The target is a TrkA C-terminal domain-containing protein from Acidaminococcus.

Target sequence: MESNVETLYRLMNGRVEALEFLLDKKSPLIGPKLAEMKIKKNVLIAGIVREGKLIIPGGQDAFQVGDTVIVVTTHRGFHDMENILE

Starting antibody Fv, numbered sequentially along each chain: VH: QVQLQQSGAELVKPGASVKLSCKASGYTFTDYYMHWVKQRPGQGLEWIGEIDPDDGYTNYNQIFEGKATLTVDKSSTTAYLQLSSLTSEDSAVYYCARESEEGPIMAYWGQGTSVTVSS VL: DIVMTQSPSSLTVTAGEKVTMTCKSSQSLYEPFDELNYLTWYQQIPGQPPKLLIYWGSTRASGVPDRFTGSGSGTDFTLTISSVQAEDLAVYYCQNILSVPFTFGVGTKLELK

Predicted complex (target, then binder):
Amino acid sequence: MESNVETLYRLMNGRVEALEFLLDKKSPLIGPKLAEMKIKKNVLIAGIVREGKLIIPGGQDAFQVGDTVIVVTTHRGFHDMENILE
Amino acid sequence: QVQLQQSGAELVKPGASVKLSCKASGYTFTDYYMHWVKQRPGQGLEWIGEIDPDDGYTNYNQIFEGKATLTVDKSSTTAYLQLSSLTSEDSAVYYCARESEEGPIMAYWGQGTSVTVSS
Amino acid sequence: DIVMTQSPSSLTVTAGEKVTMTCKSSQSLYEPFDELNYLTWYQQIPGQPPKLLIYWGSTRASGVPDRFTGSGSGTDFTLTISSVQAEDLAVYYCQNILSVPFTFGVGTKLELK
């Protein structure tokens, strides 16, 4: 429905996508620790930019409103960050 | 070396469902997307959708949502296309095609399966 | 969805003639990051499955004769056959491979006199 993709990069001749998602709204993604989330196979949460600073996320991190989230995947057709969930 | 062997022709009644198979060999089945394409007699090609055999992730052309279901069986290296609620508009040849090492290019094609829906 | 428009719908030519057909997309298929045009061409001989002919707009697939040339960029693409042979009787399809759904054009049918 509504897209929060800010940037999409096609890598490996389109076999890999790197996406930047802005979390500017409340979302089911905000709050849970990453270790507790059921994320699709072949999806990597590669980074979080928060208040201008890069965070290399681990399982104890959680998303916040205002985060830019960097995702790398071998999947196509993502238009909303909630698409990363199983 | 890459081979895609599709199941045989189907003669089916309206309202029924059919499940078509595409047996893959000669490569690592889970490394490449499988695409499905419809071609009505004397008509052009329609992209139905794709499936990643590694995890079952799918994308569909929206005109086939509710009509087509893509699945895989990793142990038999077989991809499936299920068509539901068949009508005469579903009479067509259906192709499976494996994606290229080079990108989202349909480089290897099965021989096609003919589906005929008649009363 | 990206709409692919092919023209002409059919061509009738004499063997040995040069043939040009076009494919236009409703959105640019050029990706600046990798500098590729996400456009493929397929050949379908009657009674056979489609066969990959050209990818990235201009790269010939393995085994495709030199007489087939893909050109163009962005929204406008051309397939040229420099000297048509009898075995080139087929329908030629272009396809968007930039984003799902990976839509096809309706095809250009090549016929020989």
């Amino acid at each position: 429905m509504e897209s929060n993709v800010e940037t999409l990069y096609r890598l490996m001749n389109g076999r890999v996508e790197a996406l930047e998602f802005l979390l500017d709204k409340k979302s089911p993604l905000i709050g849970p620790k990453l270790a507790e989330m059921k994320i699709k196979k072949n999806v990597l949460i590669a980074g979080i930019v928060r208040e201008g600073k890069l965070i290399i996320p681990g399982g104890q991190d959680a998303f916040q409103v205002g985060d830019t989230v960097i995702v790398v995947t071998t999947h196509r057709g993502f238009h909303d960050m909630e698409n990363i969930l199983e | 070396q890459v081979q895609l062997q599709q199941s045989g022709a189907e003669l089916v009644k309206p309202g029924a469902s059919v499940k078509l198979s595409c047996k893959a060999s000669g490569y690592t089945f889970t490394d490449y997307y499988m695409h499905w394409v419809k071609q009505r007699p004397g008509q052009g090609l329609e992209w139905i959708g794709e499936i990643d055999p590694d995890d079952g992730y799918t994308n569909y052309n929206q005109i086939f949502e509710g009509k087509a279901t893509l699945t895989v069986d990793k142990s038999s290296t077989t991809a499936y296309l299920q068509l539901s609620s068949l009508t005469s508009e579903d009479s067509a040849v259906y192709y499976c095609a494996r994606e290229s090492e080079e990108g989202p290019i349909m480089a290897y094609w099965g021989q096609g399966t003919s589906v005929t829906v008649s009363s | 969805d990206i709409v692919m428009t092919q023209s002409p719908s059919s061509l009738t030519v004499t063997a040995g003639e040069k043939v040009t057909m076009t494919c236009k997309s409703s959105q640019s298929l050029y990706e600046p990051f990798d500098e590729l045009n996400y456009l493929t061409w397929y050949q379908q001989i009657p009674g056979q499955p489609p066969k990959l002919l050209i990818y990235w707009g201009s790269t010939r697939a393995s085994g495709v004769p030199d007489r087939f040339t893909g050109s163009g960029s962005g929204t406008d693409f051309t397939l040229t056959i420099s000297s048509v042979q009898a075995e080139d009787l087929a329908v030629y399809y272009c396809q968007n491979i930039l984003s799902v759904p990976f839509t096809f054009g309706v095809g250009t049918k090549l016929e020989l006199k």

Every structure and effect on binding here is a computer prediction, not a measurement.

## Round 1: Y57I

Consider heavy-chain Y57I, in CDR-H2. The tyrosine rests against target K40, H75, R76 and F78 and hydrogen-bonds to the R76 backbone. Relative to the template, our best design so far, this swap lowers predicted affinity.

Isoleucine keeps only K40 and H75, probably because it lacks tyrosine's reach and hydroxyl.

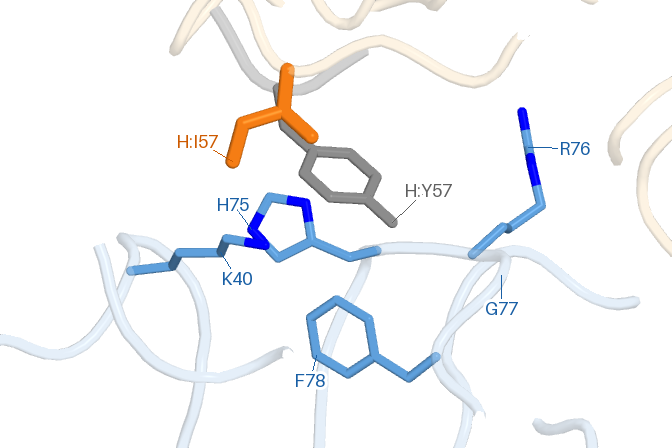
Heavy-chain Y57I (old side chain gray, new orange) beside target K40, H75, R76 and F78 (blue). These views use one predicted model apiece and draw its polar contacts as dashes; a bond that most other predictions lack is treated as absent in the text.

## Round 2: Y33N and D52S

Both swaps are heavy-chain. Y33 lies against target R76 and hydrogen-bonds to the T74 backbone, while D52 grazes target N42, T74 and H75. The variant is predicted to be a far worse binder than the template.

No reliable binding pose emerges. Losing the ring beside the arginine may matter, but neither swap is tested alone.

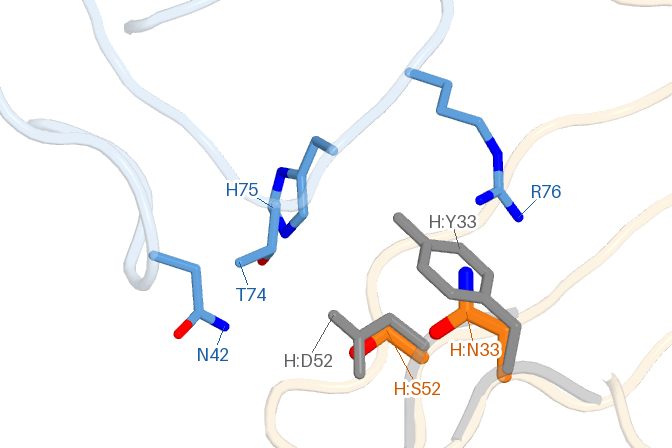
Heavy-chain Y33N and D52S on the template's pose, near target N42, T74, H75 and R76.

## Round 3: Y57D, E31Q and F102R

Heavy-chain Y57D replaces the tyrosine from round 1. Light-chain E31Q neutralizes a salt-bridge partner of target R10, and light-chain F102R replaces a ring touching target R76. Predicted binding worsens sharply.

The antibody's placement becomes uncertain. The lost tyrosine, the lost charge pair and a positive charge near R76 could each contribute.

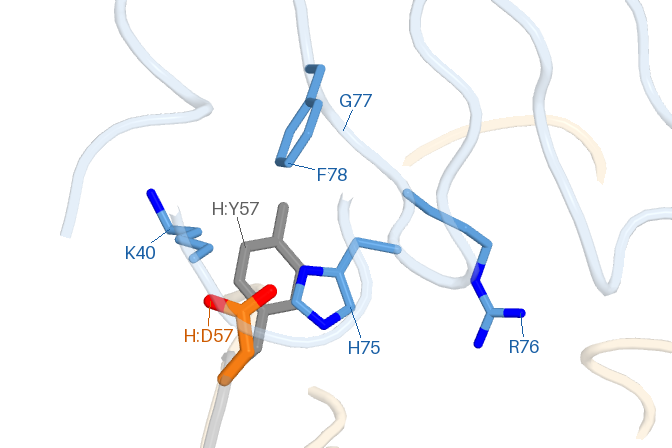
Heavy-chain Y57D on the template's pose, near target K40, H75, R76 and F78.

## Round 4: Y32S, E50W and Y38E

Heavy-chain Y32 brushes target R15, and heavy-chain E50 forms a salt bridge with target R76. Light-chain Y38 covers target R10, N13 and G14, hydrogen-bonding to the G14 backbone. The triple swap versus the template: much weaker predicted binding.

There is no dependable structure to inspect, though giving up both a salt bridge and a well-connected tyrosine is plausibly costly.

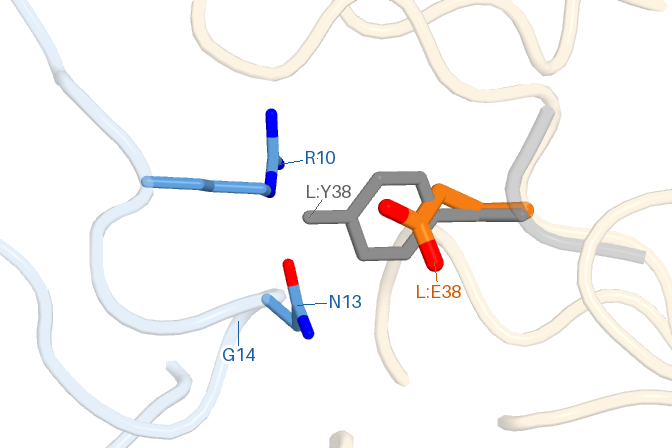
Light-chain Y38E on the template's pose, near target R10, N13 and G14.

## Round 5: E50K

Heavy-chain E50K reverses the charge of that CDR-H2 partner of target R76. For this complex, it is a strongly affinity-reducing change in the prediction.

This one swap is enough to leave the pose unresolved. R76 probably needs an acid here, and lysine would repel it.

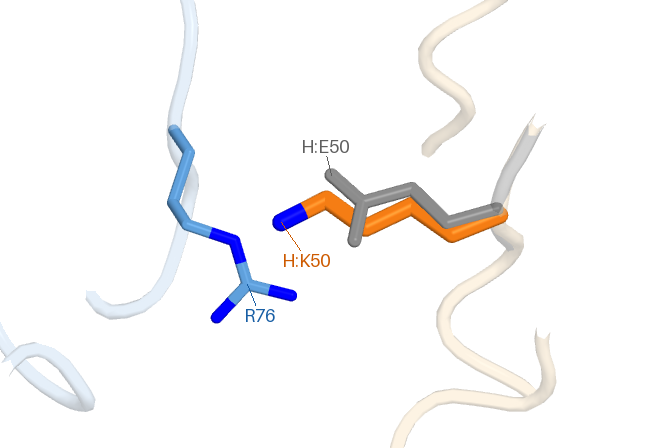
Heavy-chain E50K on the template's pose, near target R76.

## Round 6: E99Q and W56Y

Heavy-chain E99, in CDR-H3, also forms a salt bridge with target R76, and light-chain W56 leans on target N13. With both swapped, we'd expect binding to be far weaker than the template's.

The complex has no well-defined arrangement. Glutamine keeps glutamate's shape without its charge, a likely problem beside R76, although the smaller light-chain ring may share the blame.

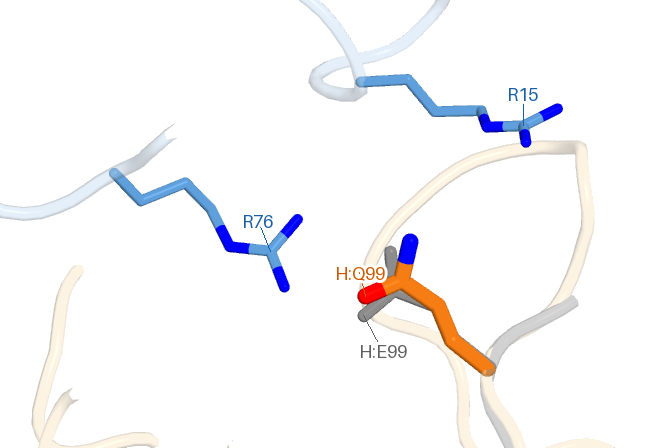
Heavy-chain E99Q on the template's pose, near target R15 and R76.

## Round 7: D52Y, D55A and G103D

Consider three heavy-chain swaps. D52 skims target N42, T74 and H75, D55 touches target K41 and hydrogen-bonds to N42 and H75, and G103 just reaches target N13 and R15. Predicted affinity drops steeply.

No convincing pose results. Alanine cannot make D55's side-chain hydrogen bonds, which makes it a suspect, but the effects can't be separated.

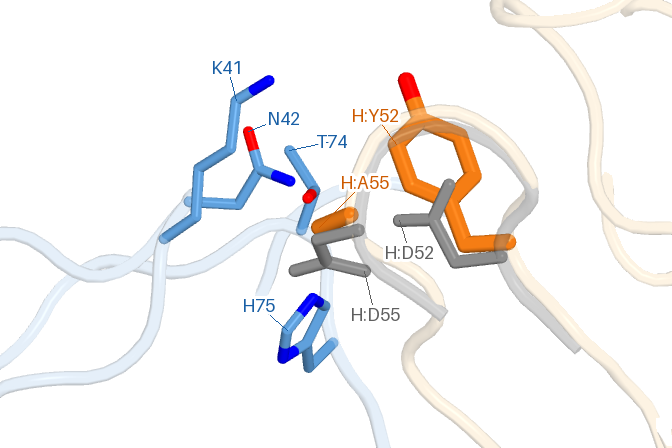
Heavy-chain D52Y and D55A on the template's pose, near target K41, N42, T74 and H75.

## Round 8: G103Y

Heavy-chain G103Y puts a large ring where CDR-H3 has only glancing contact with target N13 and R15. The variant comes out as a worse predicted binder than the template.

Tyrosine makes a backbone-to-backbone hydrogen bond with N13, lies against target G14 and R15, and hydrogen-bonds to R15. But heavy-chain P104 leaves G14, light-chain L36 leaves N13, and heavy-chain D54 loses its salt bridge to target K41. The ring seems to gain contacts at other residues' expense.

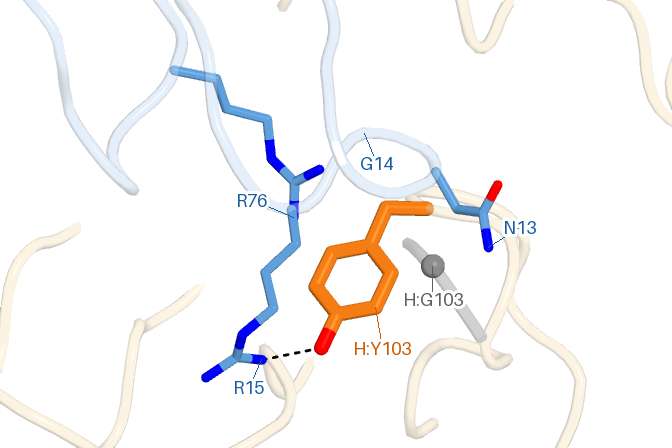
Heavy-chain G103Y near target N13, G14, R15 and R76.

## Round 9: Y57F, E99G and P104S

On the heavy chain, Y57 hydrogen-bonds to the backbone of target R76, E99 pairs with its charge, and P104 sits against target G14. With all three swapped, computed binding worsens greatly.

The pose is unreliable. Removing both the hydroxyl and the acid plausibly leaves R76 poorly held, while serine's role is unknown.

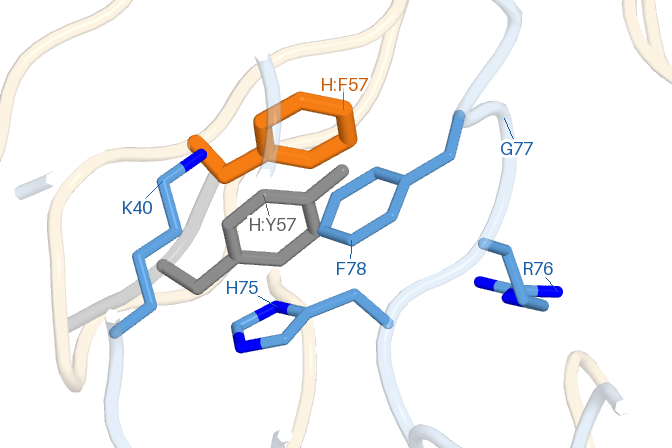
Heavy-chain Y57F near target K40, H75, R76 and F78.

## Round 10: Y32E, Y38K and F102L

Heavy-chain Y32 grazes target R15, light-chain Y38 spans target R10, N13 and G14, and light-chain F102 meets target R76. This variant versus the template: weaker predicted binding.

The new glutamate forms a salt bridge with R15, and heavy-chain S100 gains a backbone hydrogen bond to it. However, the lysine only skims N13 and G14, and the leucine makes no lasting contact. The light-chain losses apparently outweigh the gains.

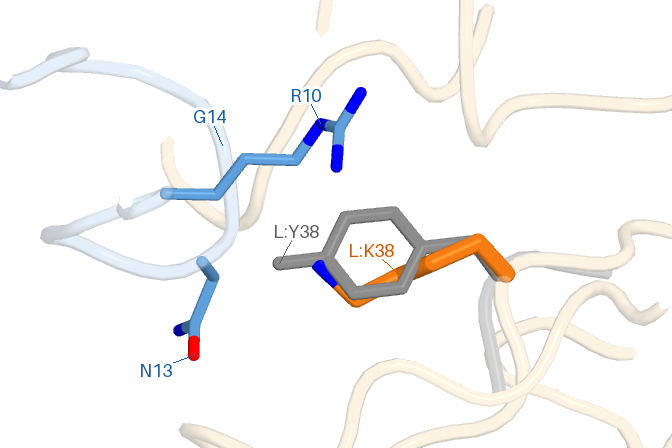
Light-chain Y38K near target R10, N13 and G14.

## Round 11: P104I

Heavy-chain P104I replaces the CDR-H3 proline that touches target G14. In the modelled complex, this is an affinity-enhancing change, and it becomes the template.

Isoleucine keeps G14, reaches target R76 and forms a backbone-to-backbone hydrogen bond with target N13. Proline has no backbone NH, so freeing that group and adding a branched hydrophobic side chain probably both help. Heavy-chain Y33 also gains a hydrogen bond to target H75. The gain comes despite heavy-chain E101 releasing target R15, light-chain L36 leaving N13 and light-chain F102 leaving R76.

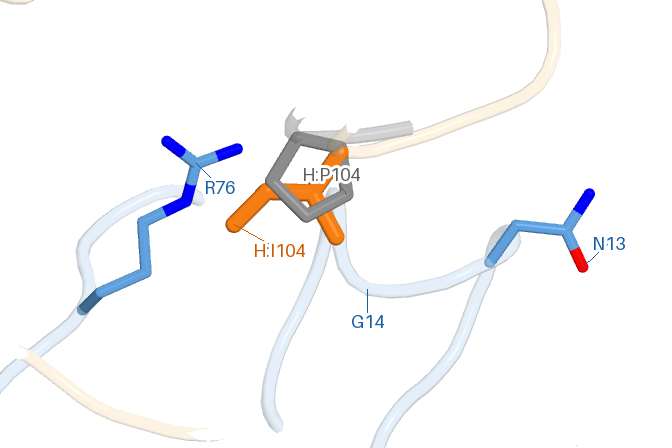
Heavy-chain P104I near target N13, G14 and R76.

## Round 12: D55H

Heavy-chain D55 sits against target K41 and hydrogen-bonds to N42 and H75. For D55H, we'd expect binding to be much weaker than the template's.

No trustworthy pose remains. This polar spot beside a lysine likely favors a small, negatively charged acceptor, consistent with round 7.

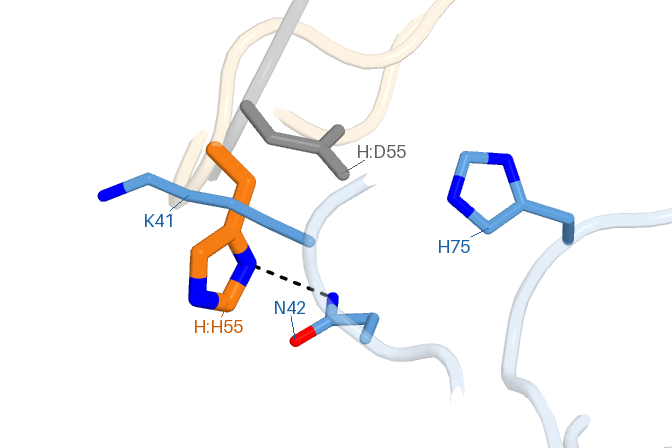
Heavy-chain D55H on the template's pose, near target K41, N42 and H75.

## Round 13: Y32F and E31D

Consider heavy-chain Y32F with light-chain E31D. In the current template, the tyrosine rests on target R15, and the glutamate lies along target R10 in a salt bridge. Predicted affinity rises, and both swaps carry forward.

Phenylalanine stays on R15, and the shorter aspartate keeps the salt bridge. Heavy-chain E101 regains its backbone hydrogen bond to R15, and light-chain L36 returns to target N13. The fit may be snugger, but neither swap can be credited alone.

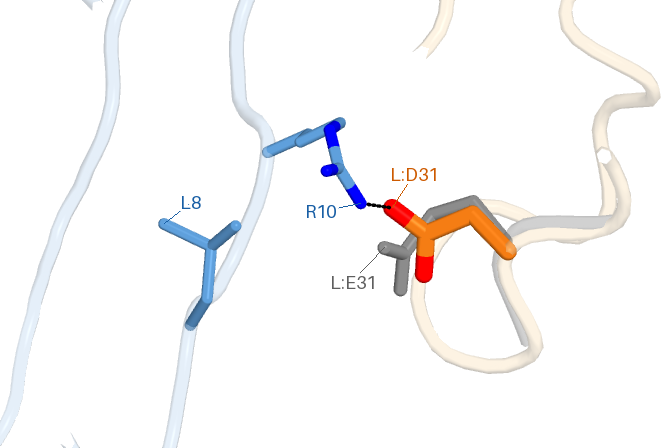
Light-chain E31D near target L8 and R10.

## Round 14: D52Y, P32K and E35K

Heavy-chain D52 lightly touches target N42, T74 and H75, while light-chain P32 and E35 make no persistent target contact. The variant is a better predicted binder and takes over as the template.

Tyrosine settles against T74, and neither lysine engages the target. Heavy-chain Y33 loses its H75 hydrogen bond and heavy-chain D54 its salt bridge to target K41, while heavy-chain K74 no longer sits near that like charge. The contacts don't fully explain the gain, though they suggest D52Y was not round 7's main problem.

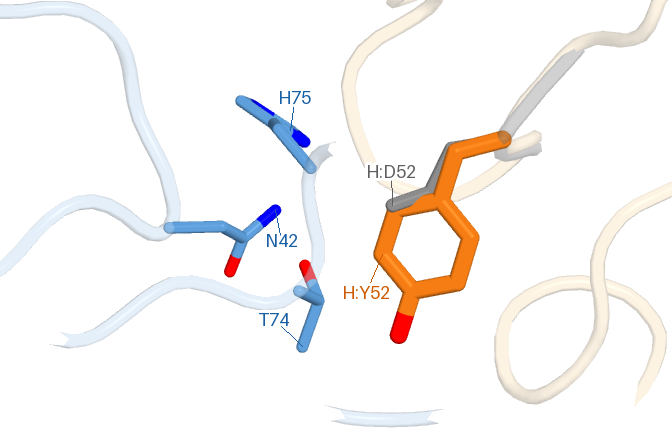
Heavy-chain D52Y near target N42, T74 and H75.

## Round 15: E50V, Y52F and S100R

On the heavy chain, E50 pairs with target R76, Y52 rests on target T74, and S100 brushes target R15. With these swaps, predicted binding worsens dramatically.

The pose is undetermined, as with every E50 replacement tried. The missing acid is a likely cause, though an arginine near R15 could also hurt.

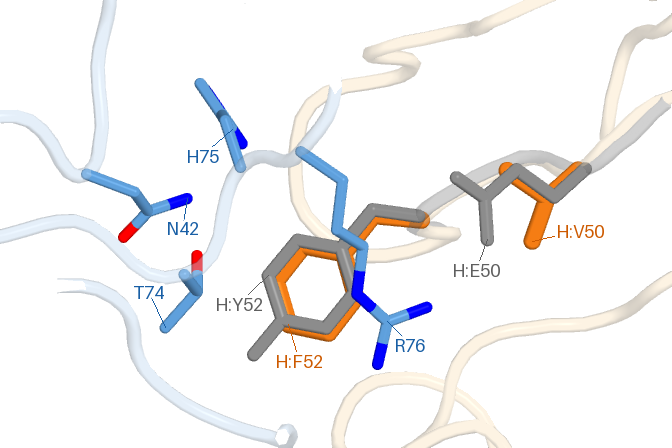
Heavy-chain Y52F and E50V on the template's pose, near target N42, T74, H75 and R76.

## Round 16: L98Q

Light-chain L98, in CDR-L3, lies against target R10 and hydrogen-bonds to it through its own backbone. L98Q versus the template: weaker computed binding.

Glutamine keeps the backbone bond and adds a side-chain one, but loses the packing. Nonpolar contact with the arginine seems more valuable here.

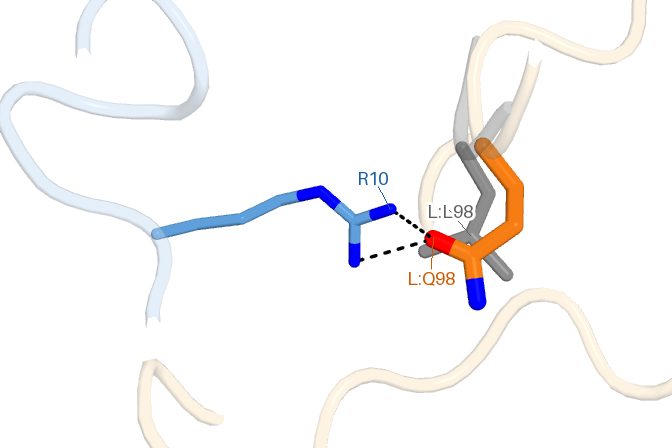
Light-chain L98Q near target R10.

## Round 17: I104Y and L36S

Heavy-chain I104 touches target G14 and R76 and bonds backbone to backbone with N13, which light-chain L36 also contacts. Together, these swaps are predicted to be strongly affinity-reducing.

Tyrosine keeps G14 and R76 and hydrogen-bonds to target R10 and E17, but loses the N13 bond, and serine makes no stable contact. Heavy-chain G103 picks up a backbone bond to N13, and heavy-chain E101 a salt bridge to target R15. Meanwhile, light-chain Y38 loses N13 and its G14 hydrogen bond. Crowding by the ring, loss of the leucine, or both may be responsible.

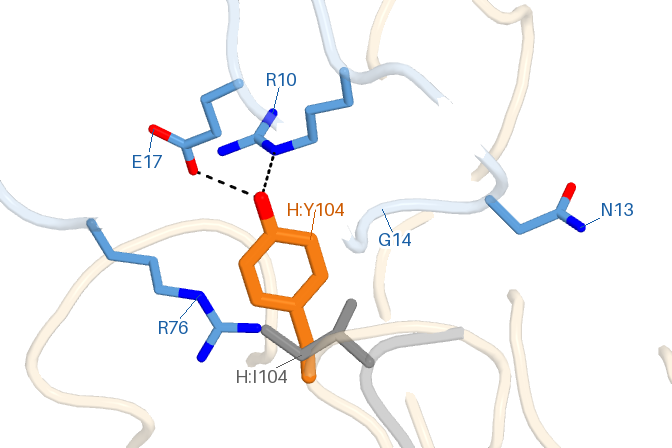
Heavy-chain I104Y near target R10, N13, G14, E17 and R76.

## What the target wants

The best design comes from round 14, with heavy-chain Y32F, D52Y and P104I and light-chain E31D, P32K and E35K. It has a confidently modelled interface and far better predicted binding than the start.

Final sequence: VH: QVQLQQSGAELVKPGASVKLSCKASGYTFTDFYMHWVKQRPGQGLEWIGEIYPDDGYTNYNQIFEGKATLTVDKSSTTAYLQLSSLTSEDSAVYYCARESEEGIIMAYWGQGTSVTVSS VL: DIVMTQSPSSLTVTAGEKVTMTCKSSQSLYDKFDKLNYLTWYQQIPGQPPKLLIYWGSTRASGVPDRFTGSGSGTDFTLTISSVQAEDLAVYYCQNILSVPFTFGVGTKLELK

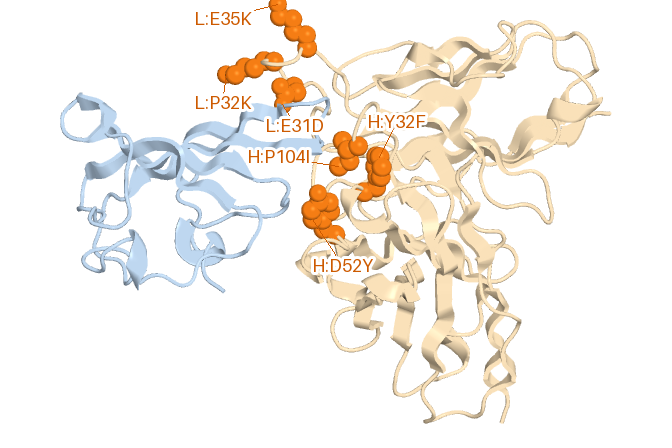
The final complex, with the target pale blue, the binder pale orange and changed side chains as orange spheres.

The predictions favor surrounding target R76 with acids at heavy-chain 50 and 99 and tyrosines at heavy-chain 33 and 57. Next door, they favor aspartate at heavy-chain 55 for target K41, N42 and H75, and allow tyrosine at heavy-chain 52 against target T74.

The target's N13–G14 loop appears to suit isoleucine at heavy-chain 104 and tyrosine at light-chain 38, with glycine kept at heavy-chain 103. Target R10 is best served by an acid at light-chain 31 and leucine at light-chain 98.

The predictions argue against removing the acids around target R76, replacing heavy-chain D55, putting tyrosine at heavy-chain 103, or trading snug nonpolar packing for an extra hydrogen bond.